The binder covers a helical face of a MalT-like TPR region domain-containing protein from bacteria, where a shallow apolar groove runs between acidic side chains. TPR domains are stacks of paired helices that commonly serve as surfaces for holding other proteins.

Target sequence: MSKRIEPKRKTPLEILRDLRDGHQEASGQGPVEAQRYLEKVLSSQHSLPNAVKFFAYDFLVEASYLAGEAERCLEAIAAAQRYLPSAQEETGREIQDYLPELRFCERGIGLLADSGEIEQALALCDQALELGLGRAYESKRQSLERRL

Starting binder, a 70-residue minibinder: DPFIEFMFRIFRALGRLFRRAGRSSREVEEAEIRMARRSLERGLASASDAEELIRYAREDVRRESDEDDQ

The predicted pose of the binder on its target:
């Protein structure tokens, strides 16, 4: 019997697909259920790839925003920010399709701007543009610059 | 460390949002300390970073006593 038969570990893309599917199912039950699912994933899996952690926190931003929980939303934005460079390094073309739907930029820009942290909101706009998330962020950046 | 500076801005944002919602300075401090402890727990912050964040959170209460932001 071979000892080598067992490392049937999922690829990062397979783990990310499972995360997206589970999050979508939990979200169908409500944003608090989505929060609960995502926190379970983040706490129960010992060695998640950093890209998976990034997207889990990005999903948690949206769930916390919809639950009306600014504390949890801001916390998740900070965590997503911390994991983003590692996620970019780990991601290949196979997960490029997930980037255009990022929530931490949109929700982070809104919350930071509403709180008067305009310079940090601008930094998130610049980040969104660097990630190629769309021309809407150019207009948003210009609007925020006028508030400095 | 860029993470600490980002967290200071997060704490300021949280405080303004909570005050606008009518929450007390104690509630803001408690939320900030929770974030610092969770950051340590999750490996986002070192122990010394978490201590600095907690110290900052407690100084937020003192900064709040300067009441002219109406």
């Amino acid at each position: 019997m071979s000892k080598r038969i067992e490392p049937k570990r999922k690829t990062p893309l397979e783990i990310l697909r499972d995360l997206r599917d589970g999050h979508q199912e939990a979200s169908g039950q409500g944003p608090v259920e989505a929060q609960r699912y995502l926190e379970k994933v983040l706490s129960s899996q010992h060695s998640l790839p950093n890209a998976v952690k990034f997207f889990a926190y990005d999903f948690l931003v949206e769930a916390s925003y919809l639950a009306g929980e600014a504390e949890r939303c801001l916390e998740a934005i900070a965590a997503a920010q911390r994991y983003l460079p590692s996620a970019q390094e780990e991601t290949g073309r196979e997960i490029q399709d997930y980037l255009p739907e990022l929530r931490f930029c949109e929700r982070g820009i809104g919350l930071l701007a509403d709180s008067g942290e305009i310079e940090q909101a601008l930094a998130l706009c610049d980040q969104a543009l660097e990630l190629g998330l769309g021309r809407a962020y150019e207009s948003k950046r210009q609007s925020l610059e006028r508030r400095l | 460390d860029p993470f600490i500076e980002f967290m200071f801005r997060i704490f300021r944002a949280l405080g303004r949002l909570f005050r606008r919602a009518g929450r007390s300075s104690r509630e803001v401090e408690e939320a900030e300390i929770r974030m610092a402890r969770r950051s340590l727990e999750r490996g986002l912050a070192s122990a010394s970073d978490a201590e600095e964040l907690i110290r900052y959170a407690r100084e937020d209460v003192r900064r709040e006593s300067d009441e002219d932001d109406q």

Every structure and every outcome described here is computed, not measured, so experiments could tell a different story.

In the starting model, helix 1 of the binder does most of the work. Its Phe3, Phe6, Ile10 and Leu14 lie along the target's Leu74, Ile77, Ala78 and Gln81, while its Arg9, Arg12 and Arg16 form salt bridges with the target's Glu117. On helix 2, the binder's Arg34, Met35, Arg38 and Arg42 face the target's Glu71 and Glu75. In the loop that follows, the binder's Leu44 rests against the target's Ala79, Arg82 and Tyr83.

The first design carries R9F/F18R/M35N, and it is predicted to bind far worse, so the starting design is kept. Arg9 had paired with the target's Glu117, Phe18 had grazed Glu71, and Met35 had lain against Glu71 and Glu75. The model finds no reliable placement for the variant, so its new contacts cannot be read. Asn35 may contribute, being polar where an apolar side chain had packed, but three mutations changed together.

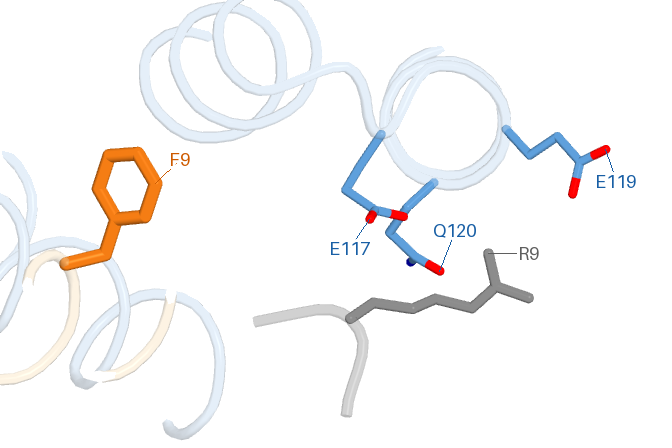
Close-up of R9F laid onto the earlier design's pose, with the old side chain in gray, the new one in orange and the target's Glu117, Glu119 and Gln120 in blue. Each close-up shows one of several predicted models, with close polar atoms joined by dashes; the description keeps to bonds found in a majority of the models.

R9M/R16K comes next, and its predicted binding is about the same; neither mutation is kept. Met9 gives up the salt bridge to the target's Glu117 but touches Leu112 and Gln120. Lys16 still packs against the target's Ser115 and pairs with Glu117, though it loses Arg16's hydrogen bond to the backbone of Ser115. The positive charge retained at 16 probably helps to hold things level.

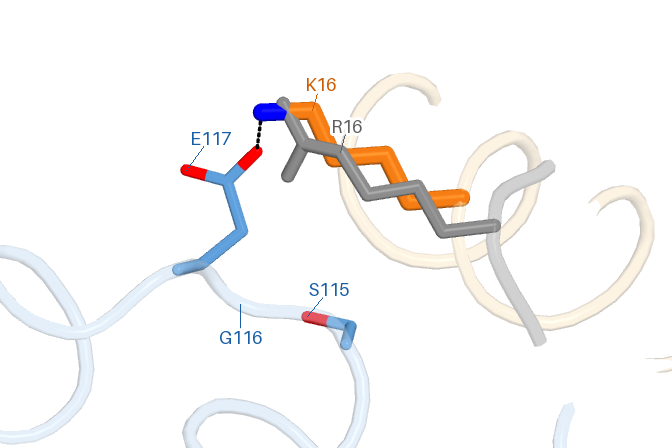
Close-up of R16K, with the target's Ser115, Gly116 and Glu117.

M35I, on its own, is expected to make almost no difference, and the best design so far stays as it was. Met35 sits on helix 2 against the target's Glu71 and Glu75, and Ile35 rests on the same two residues. Both side chains are apolar and of similar bulk, which likely explains the tie.

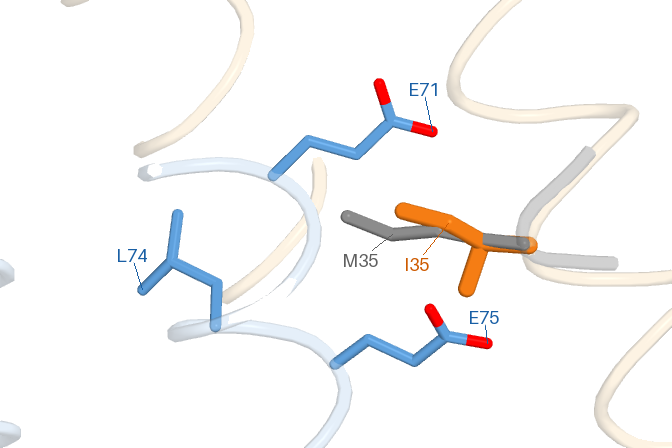
Close-up of M35I, with the target's Glu71, Leu74 and Glu75.

F18N, again a single mutation, is expected to hurt, and it is dropped. Phe18, near the end of helix 1, only grazes the target's Glu71, and Asn18 makes no lasting contact at all. The binder's Ala31 also comes away from Glu71. Even at this margin, the large apolar ring seems to be worth more than a small polar group.

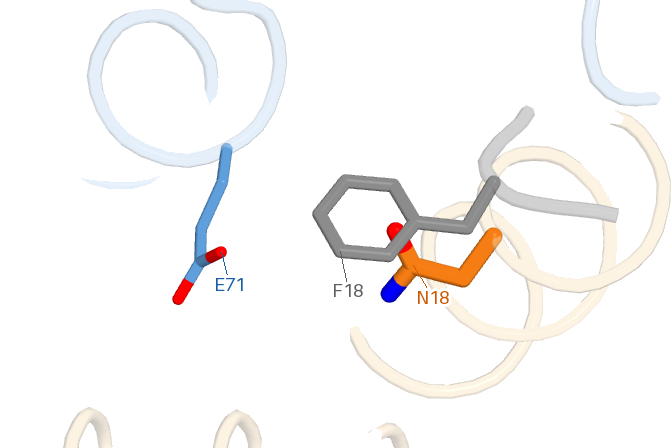
Close-up of F18N, with the target's Glu71.

The design with R16Q/A31E is a far poorer predicted binder, and the best design so far is unchanged. Arg16 had held the target's Ser115 and Glu117, and Ala31 had packed against Glu71. The variant's pose is too uncertain to show what replaces them. Glu31 would bring a negative charge towards the target's Glu71, so repulsion is a plausible factor, although R16Q may matter too.

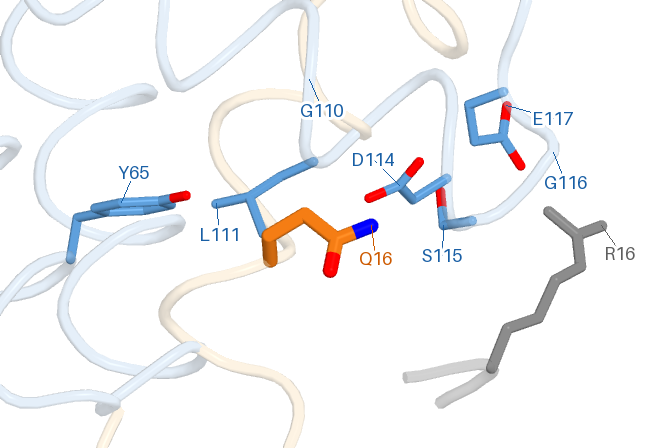
Close-up of R16Q laid onto the earlier design's pose, with the target's Tyr65, Gly110, Leu111, Asp114, Ser115, Gly116 and Glu117.

R38Y/R42L changes two arginines on helix 2 and is predicted to bind far worse; neither mutation is carried forward. Arg38 had paired with the target's Glu71 and Glu75, despite sitting near the like-charged Arg72, and Arg42 had paired with Glu75. No trustworthy pose emerges for the pair. Loss of Arg38's positive charge beside two glutamates may be part of the cause, but the mutations are not separated.

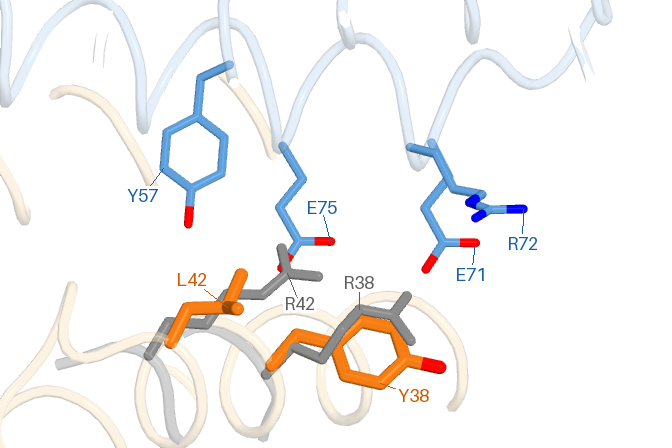
Close-up of R38Y and R42L, with the target's Tyr57, Glu71, Arg72 and Glu75.

E5N/R9A is predicted to bind far better, and both mutations are carried forward. Glu5 had no lasting contact, while Asn5 just reaches the target's Gln120. Ala9 loses Arg9's salt bridge to Glu117 yet still packs on Glu117 and Gln120. Nearby, the binder's Phe6 gains the target's Leu124, while its Leu17 lets go of Ser115. These modest shifts do not explain so large a gain, nor do they show which mutation matters more.

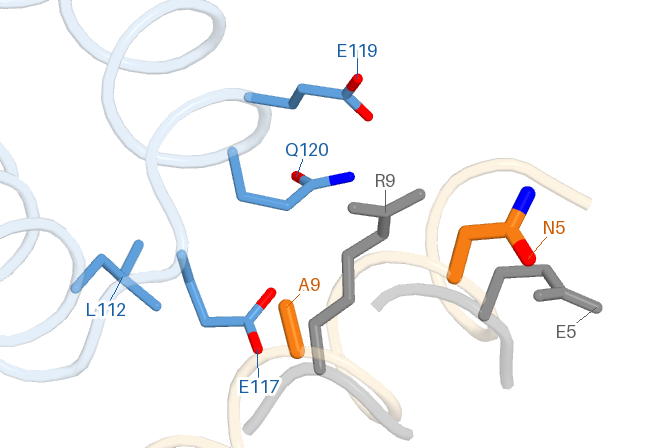
Close-up of R9A and E5N, with the target's Leu112, Glu117, Glu119 and Gln120.

With F3E/R12W/R38Y, the result is a far poorer predicted binder, so the design with Asn5 and Ala9 remains the best so far. Phe3 had packed on the target's Ala78 and Arg82, Arg12 had paired with Glu117, and Arg38 had paired with Glu75. The new contacts cannot be assigned with any confidence. Trp12 has no charge to offer Glu117, which may be one weakness among the three.

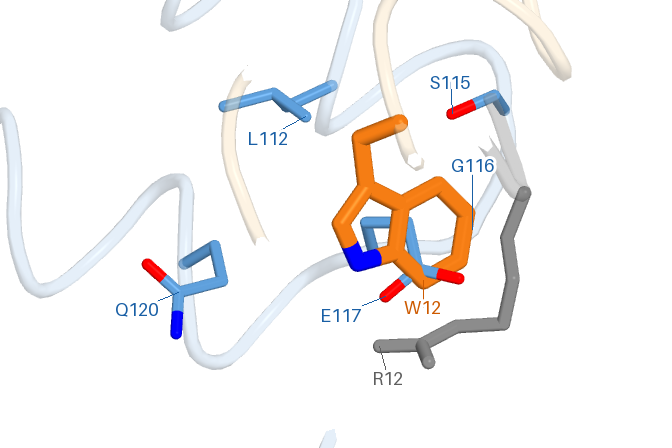
Close-up of R12W laid onto the earlier design's pose, with the target's Leu112, Ser115, Gly116, Glu117 and Gln120.

I10W stands alone and is predicted to bind far worse, so Ile10 stays. This is instructive, because Trp10 touches more of the target: Ile10 packs on Leu74, whereas Trp10 also reaches Ile77, Gln81, Gly108, Leu112 and Leu124 and hydrogen-bonds to Gln81. Meanwhile the binder's Phe6 leaves Ile77, Ala78 and Leu124 for Gln120 and Ala123. The large tryptophan probably displaces Phe6 from its apolar site.

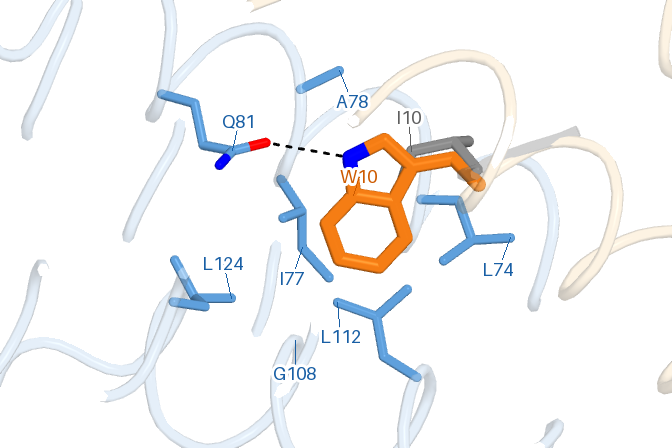
Close-up of I10W, with the target's Leu74, Ile77, Ala78, Gln81, Gly108, Leu112 and Leu124.

F3R/A9V/R12Q is also expected to hurt badly, and nothing is kept. Arg3 finds no lasting partner where Phe3 had packed on the target's Ala78 and Arg82. Val9 keeps Gln120 but not Glu117, and Gln12 only skims Glu117, without Arg12's salt bridge. The binder's Leu17 and Arg20 gain Ser115, while its Ala31 loses Glu71. A charged side chain in place of Phe3's apolar ring is a likely contributor, though not an isolated one.

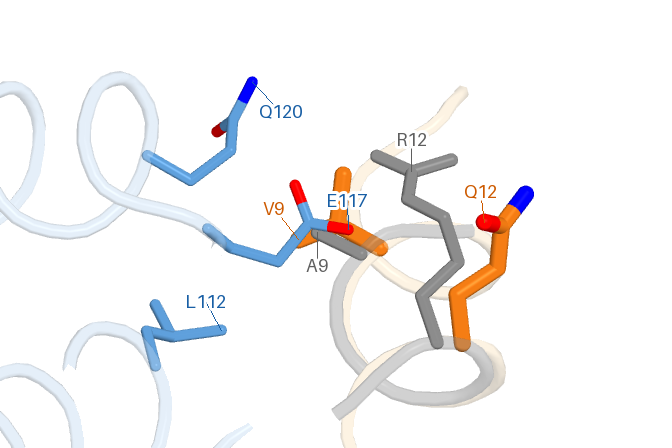
Close-up of A9V and R12Q, with the target's Leu112, Glu117 and Gln120.

The next design, A13Y/R20G/R42L, is predicted to bind far worse, leaving the best design so far in place. Ala13 lightly touches the target's Leu74, Leu112, Ser115 and Glu117; Arg20 hydrogen-bonds to the backbone of Asp114; Arg42 pairs with Glu75. What the replacements do is unclear, since the pose is unreliable. Tyrosine may simply be too big for the close quarters around Ala13, but the other two mutations could also be at fault.

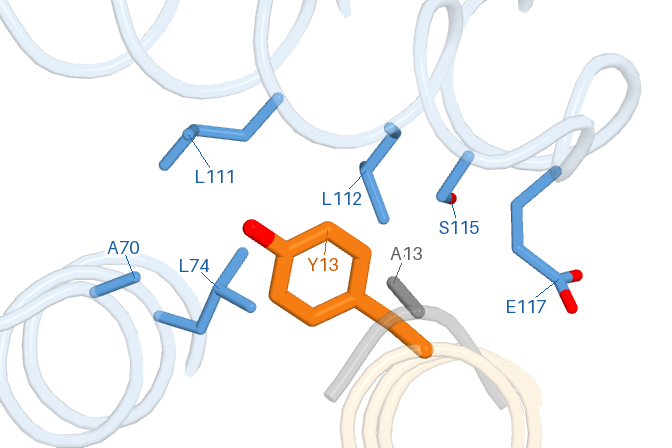
Close-up of A13Y, with the target's Ala70, Leu74, Leu111, Leu112, Ser115 and Glu117.

A31Y/R42L makes a far poorer predicted binder, and both mutations are discarded. Tyr31 still packs on the target's Glu71 and adds a hydrogen bond to Glu75. Leu42 loses Arg42's salt bridge to Glu75, though its backbone hydrogen-bonds to Tyr83. The binder's Met7 gains Ala78 and its Leu17 gains Ala70 and Glu71, but Arg34 drops its salt bridge to Glu71 and Arg38 its packing on Glu75. The bulk of Tyr31 may disturb these neighboring arginines.

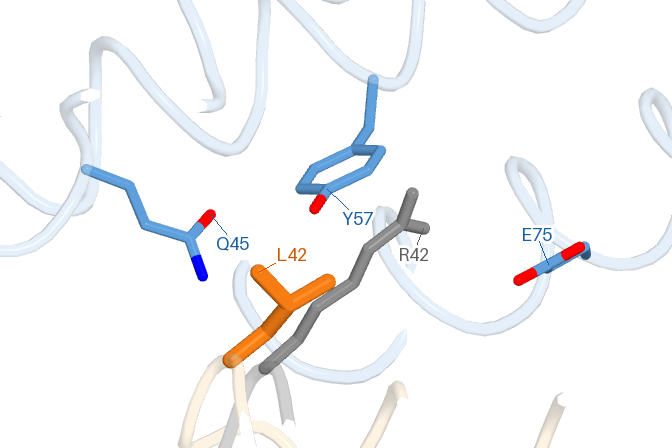
Close-up of R42L, with the target's Gln45, Tyr57 and Glu75.

L44V, a single mutation in the loop after helix 2, is predicted to bind better and is carried forward. Val44 keeps the packing on the target's Ala79 and Arg82 and the backbone hydrogen bond to Arg82, giving up only Tyr83. Elsewhere in the binder, Met7 gains Ala78 and Arg42 gains Tyr57, while Ala31 loses Glu71. A slightly smaller apolar side chain appears to suit this spot.

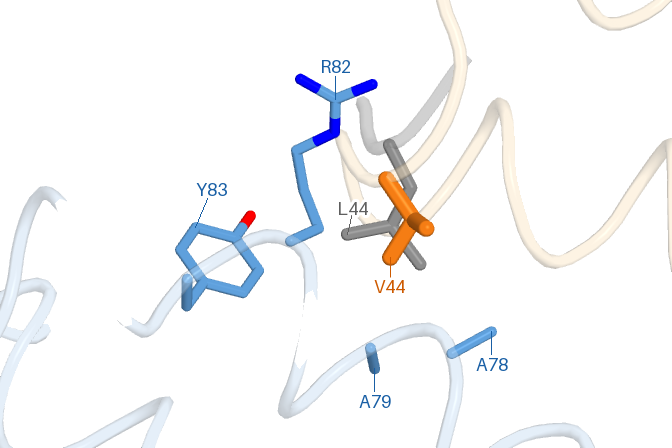
Close-up of L44V, with the target's Ala78, Ala79, Arg82 and Tyr83.

F3Y/A9L/R20K leaves predicted binding about where it was, so the design with Val44 remains the best so far. Tyr3 packs on the target's Ala78 and Arg82 where Phe3 had used Gln81 and Arg82. Leu9 adds Leu112 to Glu117 and Gln120, and Lys20 keeps the hydrogen bond to the backbone of Asp114. The binder's Leu17 gains Asp114 and Ser115, and Ala31 regains Glu71, but Phe6 loses Leu124, Phe18 loses Glu71 and Arg42 loses Tyr57. Gains and losses may roughly cancel.

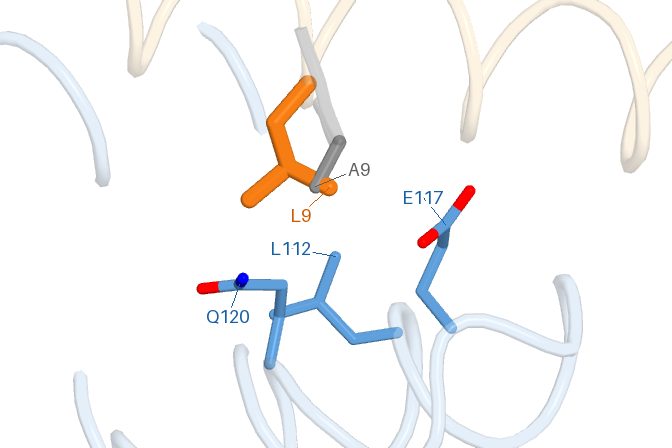
Close-up of A9L, with the target's Leu112, Glu117 and Gln120.

F6Y/L17F/R38K is a poorer predicted binder, and none of it is kept. Phe6 packs on the target's Ile77, Gln81 and Leu124; Tyr6 shifts to Ala78, Gln81 and Gln120. Phe17 spreads over Ala70, Leu74, Leu111, Asp114 and Ser115, far more than Leu17 touched. Lys38 still packs on Glu75 but loses the salt bridge. The binder's Arg20 gains a salt bridge to Asp114, while its Arg16 stops packing on Ser115. Tyrosine's polar hydroxyl may be unwelcome in Phe6's apolar site, though this design cannot prove it.

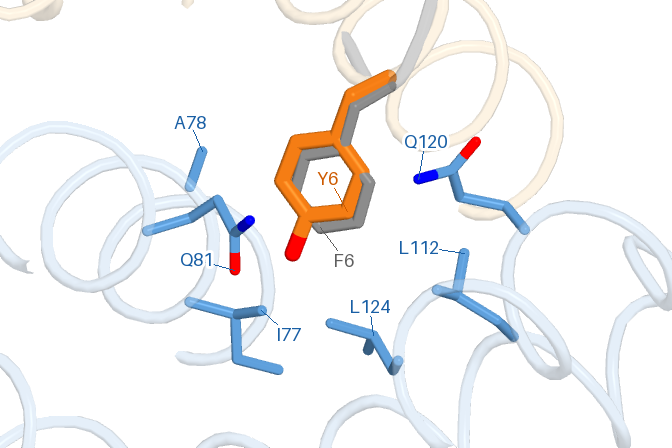
Close-up of F6Y, with the target's Ile77, Ala78, Gln81, Leu112, Gln120 and Leu124.

F3Q/F6W/M7K is predicted to bind far worse, and the best design so far holds. The three original side chains form an apolar run: Phe3 on the target's Gln81 and Arg82, Phe6 on Ile77, Gln81 and Leu124, and Met7 on Ala78. The replacements have no dependable placement. Two of them, Gln3 and Lys7, are polar or charged, which probably weakens this run.

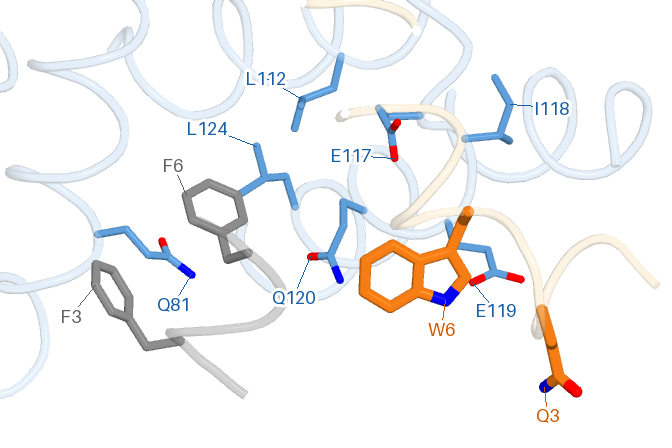
Close-up of F6W and F3Q laid onto the earlier design's pose, with the target's Gln81, Leu112, Glu117, Ile118, Glu119, Gln120 and Leu124.

R16K/E32L/R42D is expected to help, and all three mutations are carried forward. Lys16 keeps its packing on the target's Ser115 and the hydrogen bond to that residue's backbone, but not the salt bridge to Glu117. Position 32 has no lasting contact before or after. Asp42 loses Arg42's salt bridges to the target's Glu39 and Glu75 and its packing on Tyr57, keeping only a backbone hydrogen bond to Tyr83. The binder's Leu17 gains Ala70, while Arg20 releases Asp114 and Arg34 releases Glu71. On balance contacts are lost, so they do not explain the gain, and no single mutation can claim it.

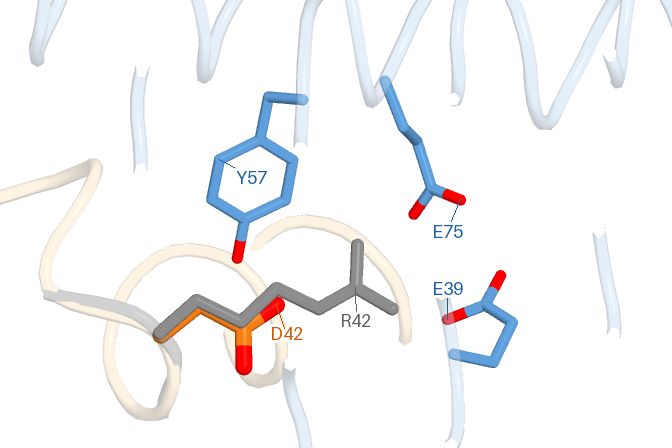
Close-up of R42D, with the target's Glu39, Tyr57 and Glu75.

L17I/A21R/M35V is predicted to bind about equally well, and the best design so far is retained. Ile17 touches the target's Ala70, Glu71 and Leu74 only lightly, where Leu17 had packed on the first two. Arg21 forms a new salt bridge with Glu71, and Val35 keeps Glu75 but not Glu71. The binder's Phe6 also gains Ala78. The added charge pair may offset the thinner packing.

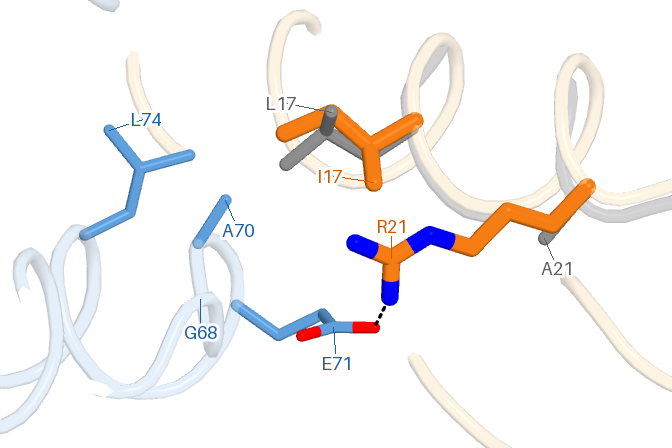
Close-up of L17I and A21R, with the target's Gly68, Ala70, Glu71 and Leu74.

Y56F, on helix 3, is predicted to change essentially nothing, and it is not adopted. Neither Tyr56 nor Phe56 makes lasting contact with the target, so a neutral outcome is unsurprising.

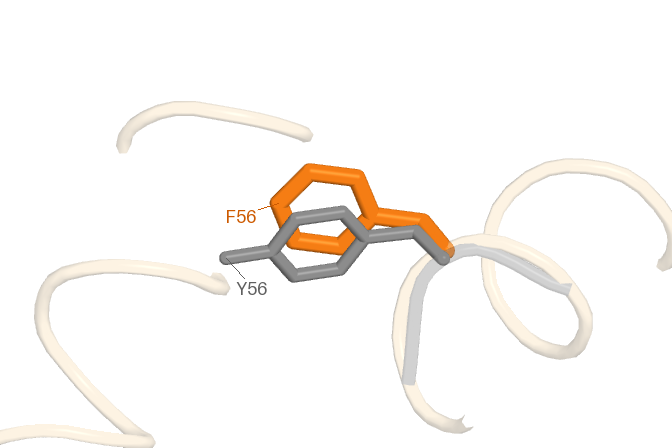
Close-up of Y56F, where no target residue is close enough to be drawn.

The overall best is therefore the design carrying E5N/R9A/R16K/E32L/R42D/L44V, which is predicted to bind far better than the start.

Final binder: DPFINFMFAIFRALGKLFRRAGRSSREVEEALIRMARRSLEDGVASASDAEELIRYAREDVRRESDEDDQ

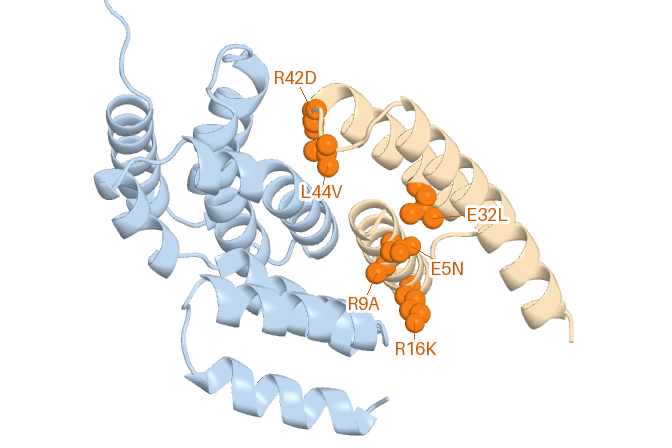
The whole final complex, with the target in pale blue, the binder in pale orange and the side chains that differ from the start as orange spheres.

What the predictions favor for this target is an apolar helix 1 with a few well-placed positive charges. Positions 3, 6, 7, 10 and 14 carry the core, lying along the target's Leu74, Ile77, Ala78, Gln81 and Leu124. Position 3 accepts Phe or Tyr, while Glu, Arg and Gln there appear only in much poorer designs. Phe is the safest choice at 6, and Ile at 10, where Trp alone does great harm: more contacts do not guarantee a better binder. Position 9 does well with Ala and seems to tolerate Leu. Positions 13 and 31 are best left small, since tyrosine at either came only with large losses, always in company.

Charge matters selectively. Arg12 is worth keeping opposite the target's Glu117, and Lys or Arg suits position 16 beside Ser115. Arg38 is prudent, as no replacement there came without a loss, though none was tested alone. Position 42 does not need its positive charge, since Asp sits there in the best design, but Leu has fared badly in every combination.

At the edges, Phe18 deserves its place, and position 35 wants an apolar side chain such as Met, Ile or Val rather than Asn. Val at 44 is the clearest small refinement, because it was tested alone. Position 56 is free to serve the binder's own fold. Above all, the predictions advise against putting polar groups in the apolar run, bulk where helix 1 sits close, or a negative charge at position 31 near the target's Glu71.